Mutating a nanobody against a Bacillus cupin protein

The target is a cupin domain-containing protein from Bacillus, and the sequence used here may represent just one domain of it.

Target sequence: MIEDDGNYMTCPFIPFDNETKFEVYKMEIKSGGVHKSNPHYKGVKEYVFVSTGNIEIEIEDKVYRASSGEAVVFPGDVYHTYKNIGETTVSTFILFFYPNR

The site consists mostly of beta strands, which present a spread of aromatic and aliphatic side chains, with a few polar residues and loops alongside. The binder is a nanobody of 114 residues.

Starting design: QVQLVESGGGLVQAGGSLRLSCAASGSISDVFLRGWYRQAPGKQRELVAAIIIGGVLIYADSVKGRFTLSRDNAKNTVYLQMNSLKPEDTAVYYCNVAKERSYWGQGTQVTVSS

Modelled complex:
Amino acid sequence: MIEDDGNYMTCPFIPFDNETKFEVYKMEIKSGGVHKSNPHYKGVKEYVFVSTGNIEIEIEDKVYRASSGEAVVFPGDVYHTYKNIGETTVSTFILFFYPNR
Amino acid sequence: QVQLVESGGGLVQAGGSLRLSCAASGSISDVFLRGWYRQAPGKQRELVAAIIIGGVLIYADSVKGRFTLSRDNAKNTVYLQMNSLKPEDTAVYYCNVAKERSYWGQGTQVTVSS
Repeated sequence: MIEDDGNYMTCPFIPFDNETKFEVYKMEIKSGGVHKSNPHYKGVKEYVFVSTGNIEIEIEDKVYRASSGEAVVFPGDVYHTYKNIGETTVSTFILFFYPNR
Repeated sequence: QVQLVESGGGLVQAGGSLRLSCAASGSISDVFLRGWYRQAPGKQRELVAAIIIGGVLIYADSVKGRFTLSRDNAKNTVYLQMNSLKPEDTAVYYCNVAKERSYWGQGTQVTVSS
């Protein structure tokens, strides 16, 4: 599923696999873009790998920042917000790990 | 602490091949990401190819079908076989490991002449 709110785009990259228990999406956010994400299934972990640019991820009251070569790992079953605080488009791969499926 | 040493860069004609190597000072088999980024003059650093957790291979669209990432866990080494090189592949290539933090090599220059 691709969601377009003007500054935010995702698309499937690697589909869910029952043996690995994960799927991967490609995510891009234009400069100044903000996207609030709903919680995923209970127990899901999110691994955000930054390909290019800079991203800020707000999880409850905590803020995490990452640039190229860095990753953020957090529980994907809480509300979280992706922000592009930089001046160029940020590109990431997001791995969703479903340990309980 | 992980130290990363790249090798294999150089000057090559368009259509040619190079093989980059990155040797790590310790085990990198259980890291979030190990692979290669590149940075061309005037551009920001971008992912080229990586092995992420679960053994999944990721390639940038611009290199799919031309570059192949592989590994030798016994030698704590990742390799990037670069075939059908184009002038736009010219960049400094950096080995990267994302573990408890991000580790970078010093970079190796790849120059592809037309």

Numbering runs sequentially along each chain and follows no antibody scheme. All structures and outcomes here are model predictions, and experiments might show something different.

At the start, the nanobody's CDR1 and CDR2 lie against target residues such as F13, F22, Y47, F49, F93 and L95. Its framework hydrogen-bonds to the target around V50, S51, T52 and S68, while CDR3 sits near the target's G69.

Once I58V is introduced in CDR2, the predicted interaction with the target weakens sharply. The original isoleucine rests against the target's F13 and F93, whereas the valine variant cannot be placed on the target with confidence. Valine is just one carbon shorter, which suggests that reaching these rings takes the full length of isoleucine. The starting design stays.

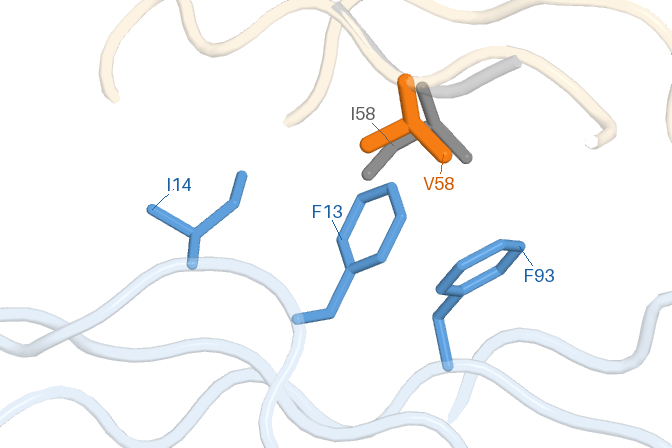
I58V beside target F13, I14 and F93, with the old side chain in gray, the new one in orange and target residues in blue. These views use one predicted model apiece and draw its polar contacts as dashes; some don't hold up in repeat predictions, and the text doesn't count them.

Were the binder to take on I58Q, the predicted result would be a large loss of binding. Again no reliable pose emerges. Glutamine has the length, but its polar amide is probably a poor partner for the target's two phenylalanines, so I58 is retained.

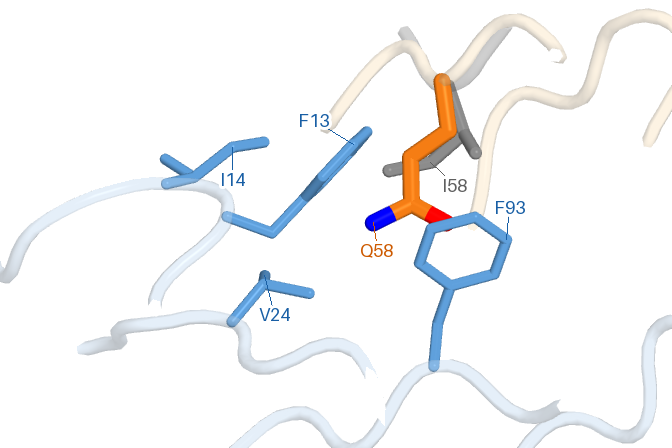
I58Q laid onto the earlier design's pose, with target F13, I14, V24 and F93.

In the I58E variant, modelled recognition of the target is far poorer, and the binding pose is uncertain. Burying a carboxylate against the target's F13 and F93 would cost it its water with no positive charge in return. The starting design remains the best so far.

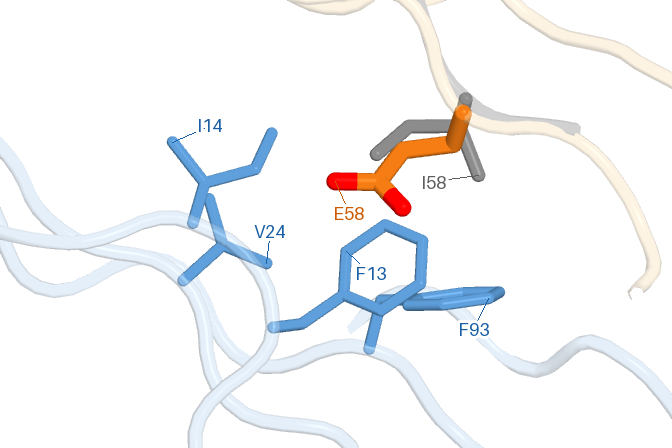
I58E laid onto the earlier design's pose, with target F13, I14, V24 and F93.

With A98I in CDR3, affinity for the target is expected to increase greatly. Alanine only grazes the target's G69, while isoleucine lies across G69, E70 and A71. Glycine and alanine leave the target's backbone accessible, and the larger, branched side chain seems to fill the space above it. The binder's V56 also picks up contact with target I14. This becomes the best design so far.

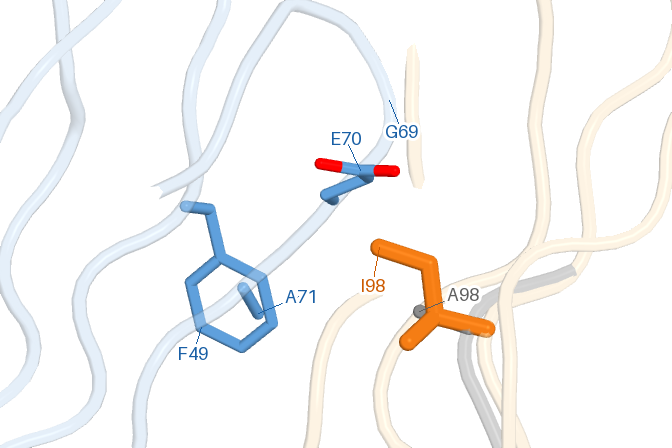
A98I with target F49, G69, E70 and A71.

For L33K in CDR1 together with Y59G in CDR2, predicted binding goes down steeply. The binder's L33 had leaned on target F49, Y59 had no consistent contact, and the variant has no dependable pose. A charge beside an aromatic ring could be responsible, as could a glycine loosening the nanobody's own structure, but the two cannot be separated. Neither mutation is kept.

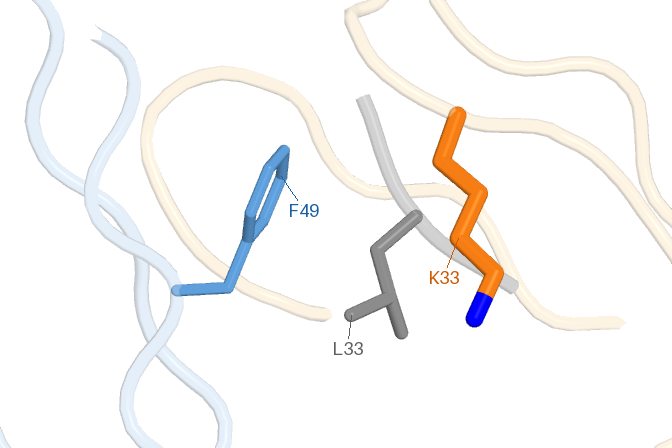
L33K with target F49.

Once F32I is introduced in CDR1, the computed interaction strengthens. Phenylalanine touches the target's Y47, F49 and V73, and isoleucine keeps just Y47 and F49. The binder's Y37 also loses its contact with target S68 and its hydrogen bond to the G69 backbone. These losses do not explain the gain, though a compact side chain may sit more comfortably against the two rings. F32I joins A98I in the best design so far.

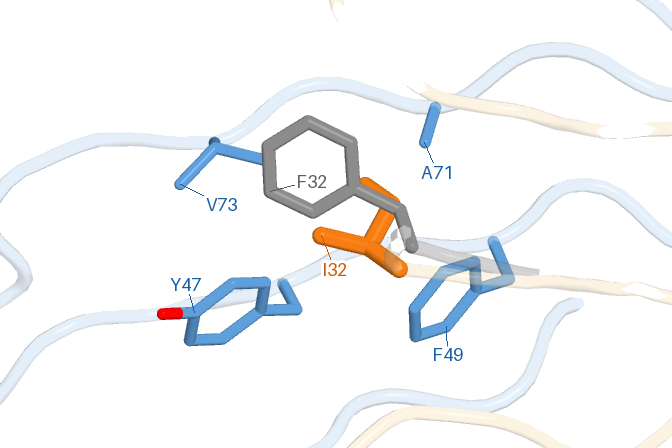
F32I with target Y47, F49, A71 and V73.

Were the binder to take on both I53V and G54F in CDR2, the predicted result would be an improvement in binding. Valine preserves isoleucine's contacts with target Y47 and L95. Glycine hardly reaches target F22, whereas phenylalanine settles against F22, L95 and F97, although the binder's N96 loses a hydrogen bond to the target's G69 backbone. The added hydrophobic contact is a plausible cause, but this variant alone cannot divide the credit. Both mutations are carried forward.

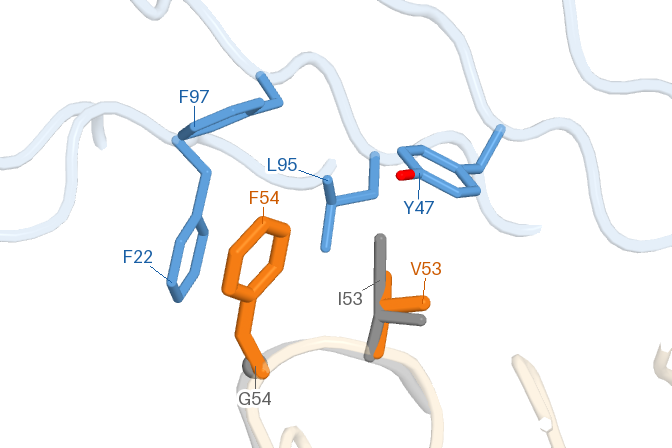
I53V and G54F with target F22, Y47, L95 and F97.

In the V56D variant, modelled recognition is far poorer. This CDR2 valine touches the target's I14 and F22, and aspartate retains only F22. The binder's V53 also loses target L95. Small gains in the framework, at L47 and K64, evidently do not compensate for what looks like a charge stranded on a hydrophobic surface. V56 stays.

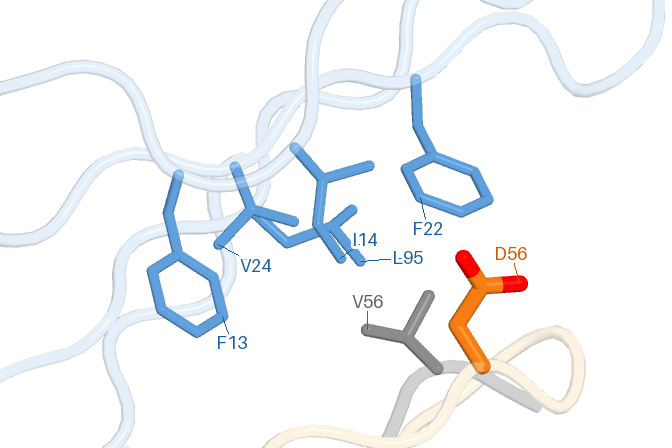
V56D with target F13, I14, F22, V24 and L95.

With F54I, affinity is expected to decrease. Isoleucine still meets target F22 but gives up L95 and F97. Elsewhere, the binder's V56 loses target I14, while its K64 gains F13. Being hydrophobic is apparently not enough here, and the broad ring seems needed to span the patch. F54 is retained.

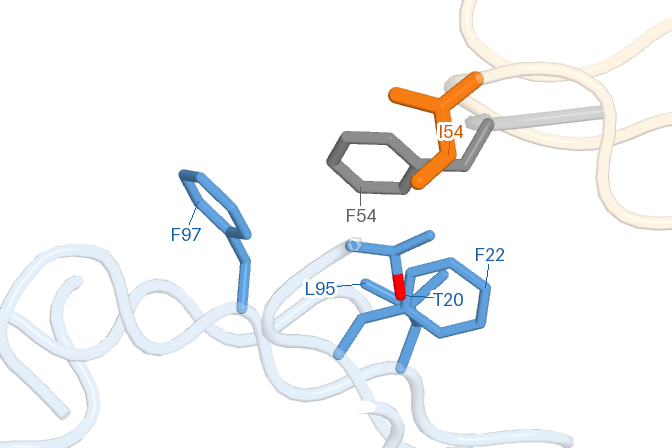
F54I with target T20, F22, L95 and F97.

For S102T in CDR3, predicted binding stays about where it was. Serine hydrogen-bonds to the target's G69 backbone, while threonine only brushes G69 and E70. The binder's N96 regains its bond to G69 and R45 settles against target S68, but Y37 and R45 lose hydrogen bonds to target V50 and T52. The polar contacts seem to rearrange at little net cost, and the best design so far keeps its serine.

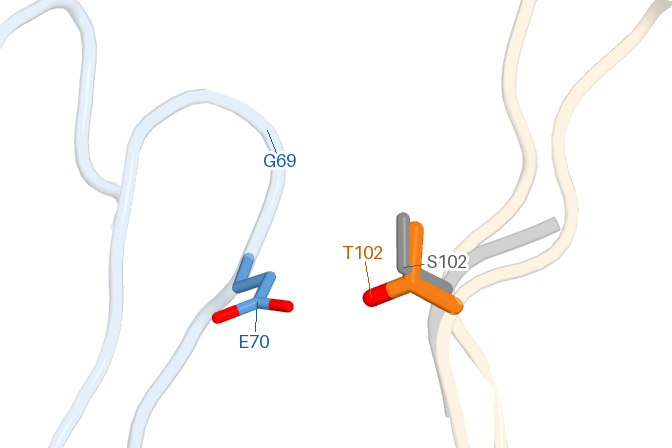
S102T with target G69 and E70.

Once I32F restores the original CDR1 residue, the computed interaction weakens greatly. Phenylalanine regains target V73, and the binder's Y37 recovers its contact with S68 and its bond to G69. Once more the contacts fail to account for the outcome, but the comparison favors isoleucine in both directions, so I32 stays.

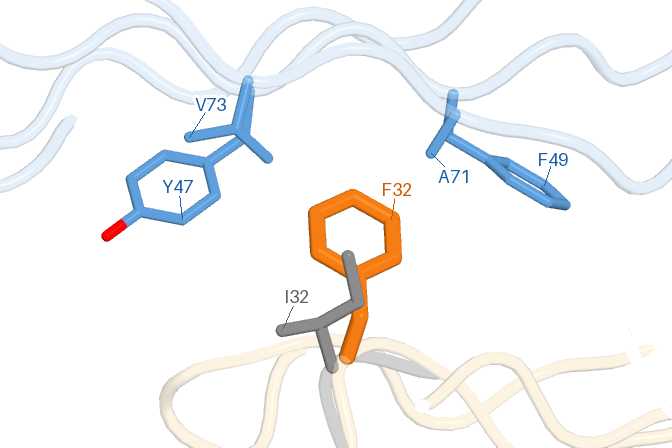
I32F with target Y47, F49, A71 and V73.

Were the binder to take on I32T and I58N together, the predicted result would be a large loss of binding. No trustworthy pose is found. Both mutations put polar groups where isoleucine met the target's aromatic rings, Y47 and F49 in the first case and F13 and F93 in the second. Earlier variants make I58N a likely contributor, but the effect of I32T alone is unknown. Both are dropped.

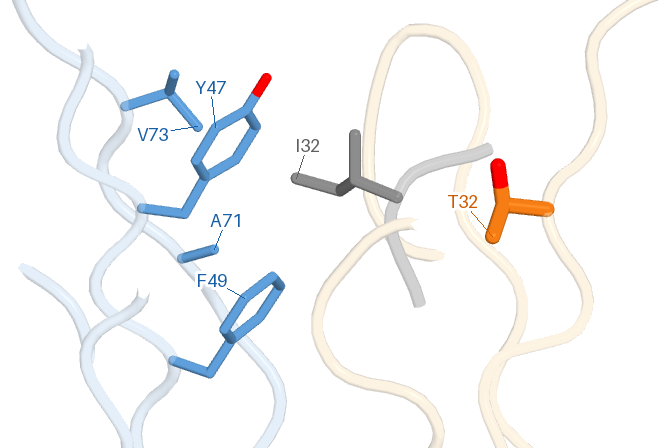
I32T laid onto the earlier design's pose, with target Y47, F49, A71 and V73.

In the variant combining I28L and V53I, modelled recognition is essentially intact. Neither residue at CDR1 position 28 makes lasting contact, and isoleucine at 53 meets target Y47 and L95 just as valine does. Unless the two effects cancel, position 53 accepts either side chain, which points to G54F as the source of the earlier gain. The best design so far is unchanged.

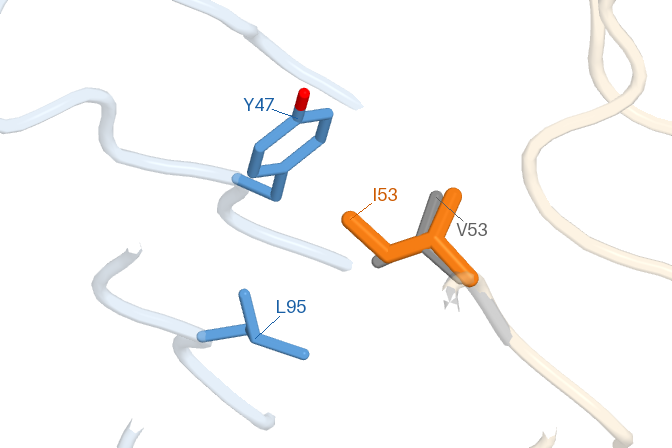
V53I with target Y47 and L95.

With L33A and I98A together, affinity is expected to decrease. Alanine at 33 still touches target F49, but alanine at 98 loses E70 and A71 and only skims G69. The binder's Y37 and N96 regain hydrogen bonds to the G69 backbone without making up the difference. The decline fits the earlier benefit of A98I, though the share due to L33A is unresolved. Neither is kept.

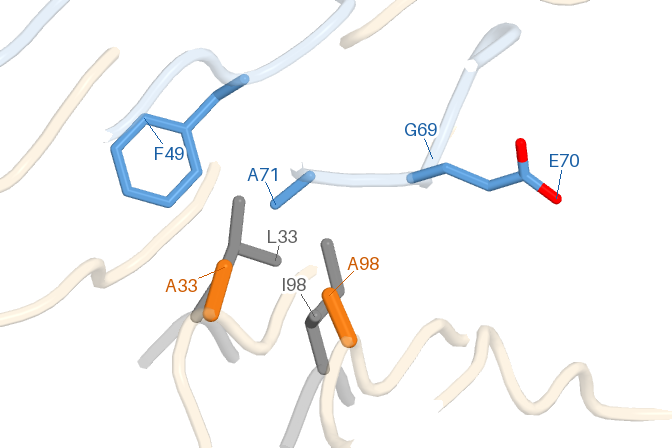
I98A and L33A with target F49, G69, E70 and A71.

For L57Y in CDR2, predicted binding stays roughly level. Leucine and tyrosine both make only glancing contact with target F13, so the added ring presumably finds little to engage. L57 remains.

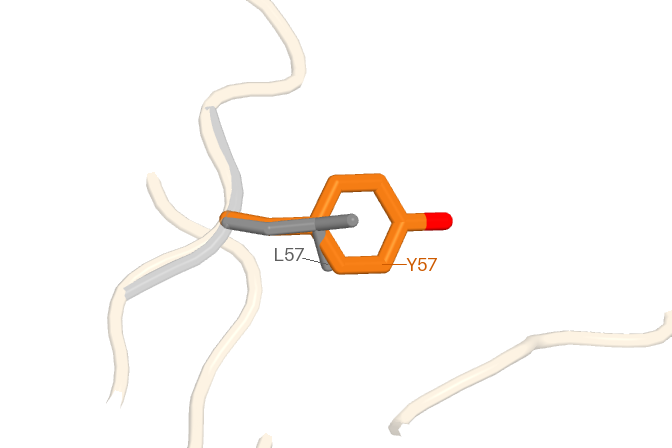
L57Y, with no target residue close enough to be drawn.

Once F54A is introduced, the computed interaction weakens. Like isoleucine, alanine keeps target F22 but loses L95 and F97, and the binder's V56 again parts from target I14. This isolates position 54 once more and supports the value of a large ring there, so F54 stays.

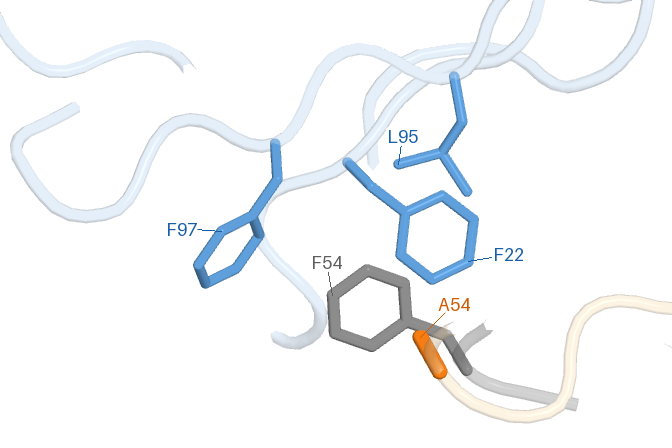
F54A with target F22, L95 and F97.

The best design overall carries F32I, I53V, G54F and A98I. It is predicted to bind far better than the starting design, with a confidently modelled interface.

Final design: QVQLVESGGGLVQAGGSLRLSCAASGSISDVILRGWYRQAPGKQRELVAAIIVFGVLIYADSVKGRFTLSRDNAKNTVYLQMNSLKPEDTAVYYCNVIKERSYWGQGTQVTVSS

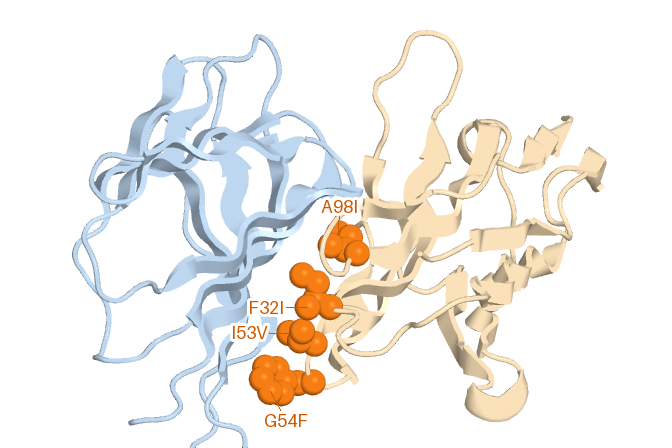
The whole final complex, with the target in pale blue, the binder in pale orange and the side chains that differ from the start as orange spheres.

For this target, the predictions favor hydrophobic side chains fitted closely to each patch. The binder does best with isoleucine at 58 against target F13 and F93, phenylalanine at 54 across F22, L95 and F97, isoleucine at 32 against Y47 and F49, and isoleucine at 98 over G69, E70 and A71. Valine suits position 56, beside target I14 and F22, and either valine or isoleucine appears to serve at 53. Framework hydrogen bonds from the binder's Y37, Q44, R45 and L47, and a salt bridge from its D61 to target K26, complete the interface, though none of these residues is mutated here. Binder positions 28, 57 and 102 tolerate the substitutions tried.

The predictions argue against a charge at binder position 56, a shorter or polar side chain at 58, a smaller one at 54 or 98, and phenylalanine at 32. That last case is a reminder that a side chain touching more of the target does not always yield better predicted binding.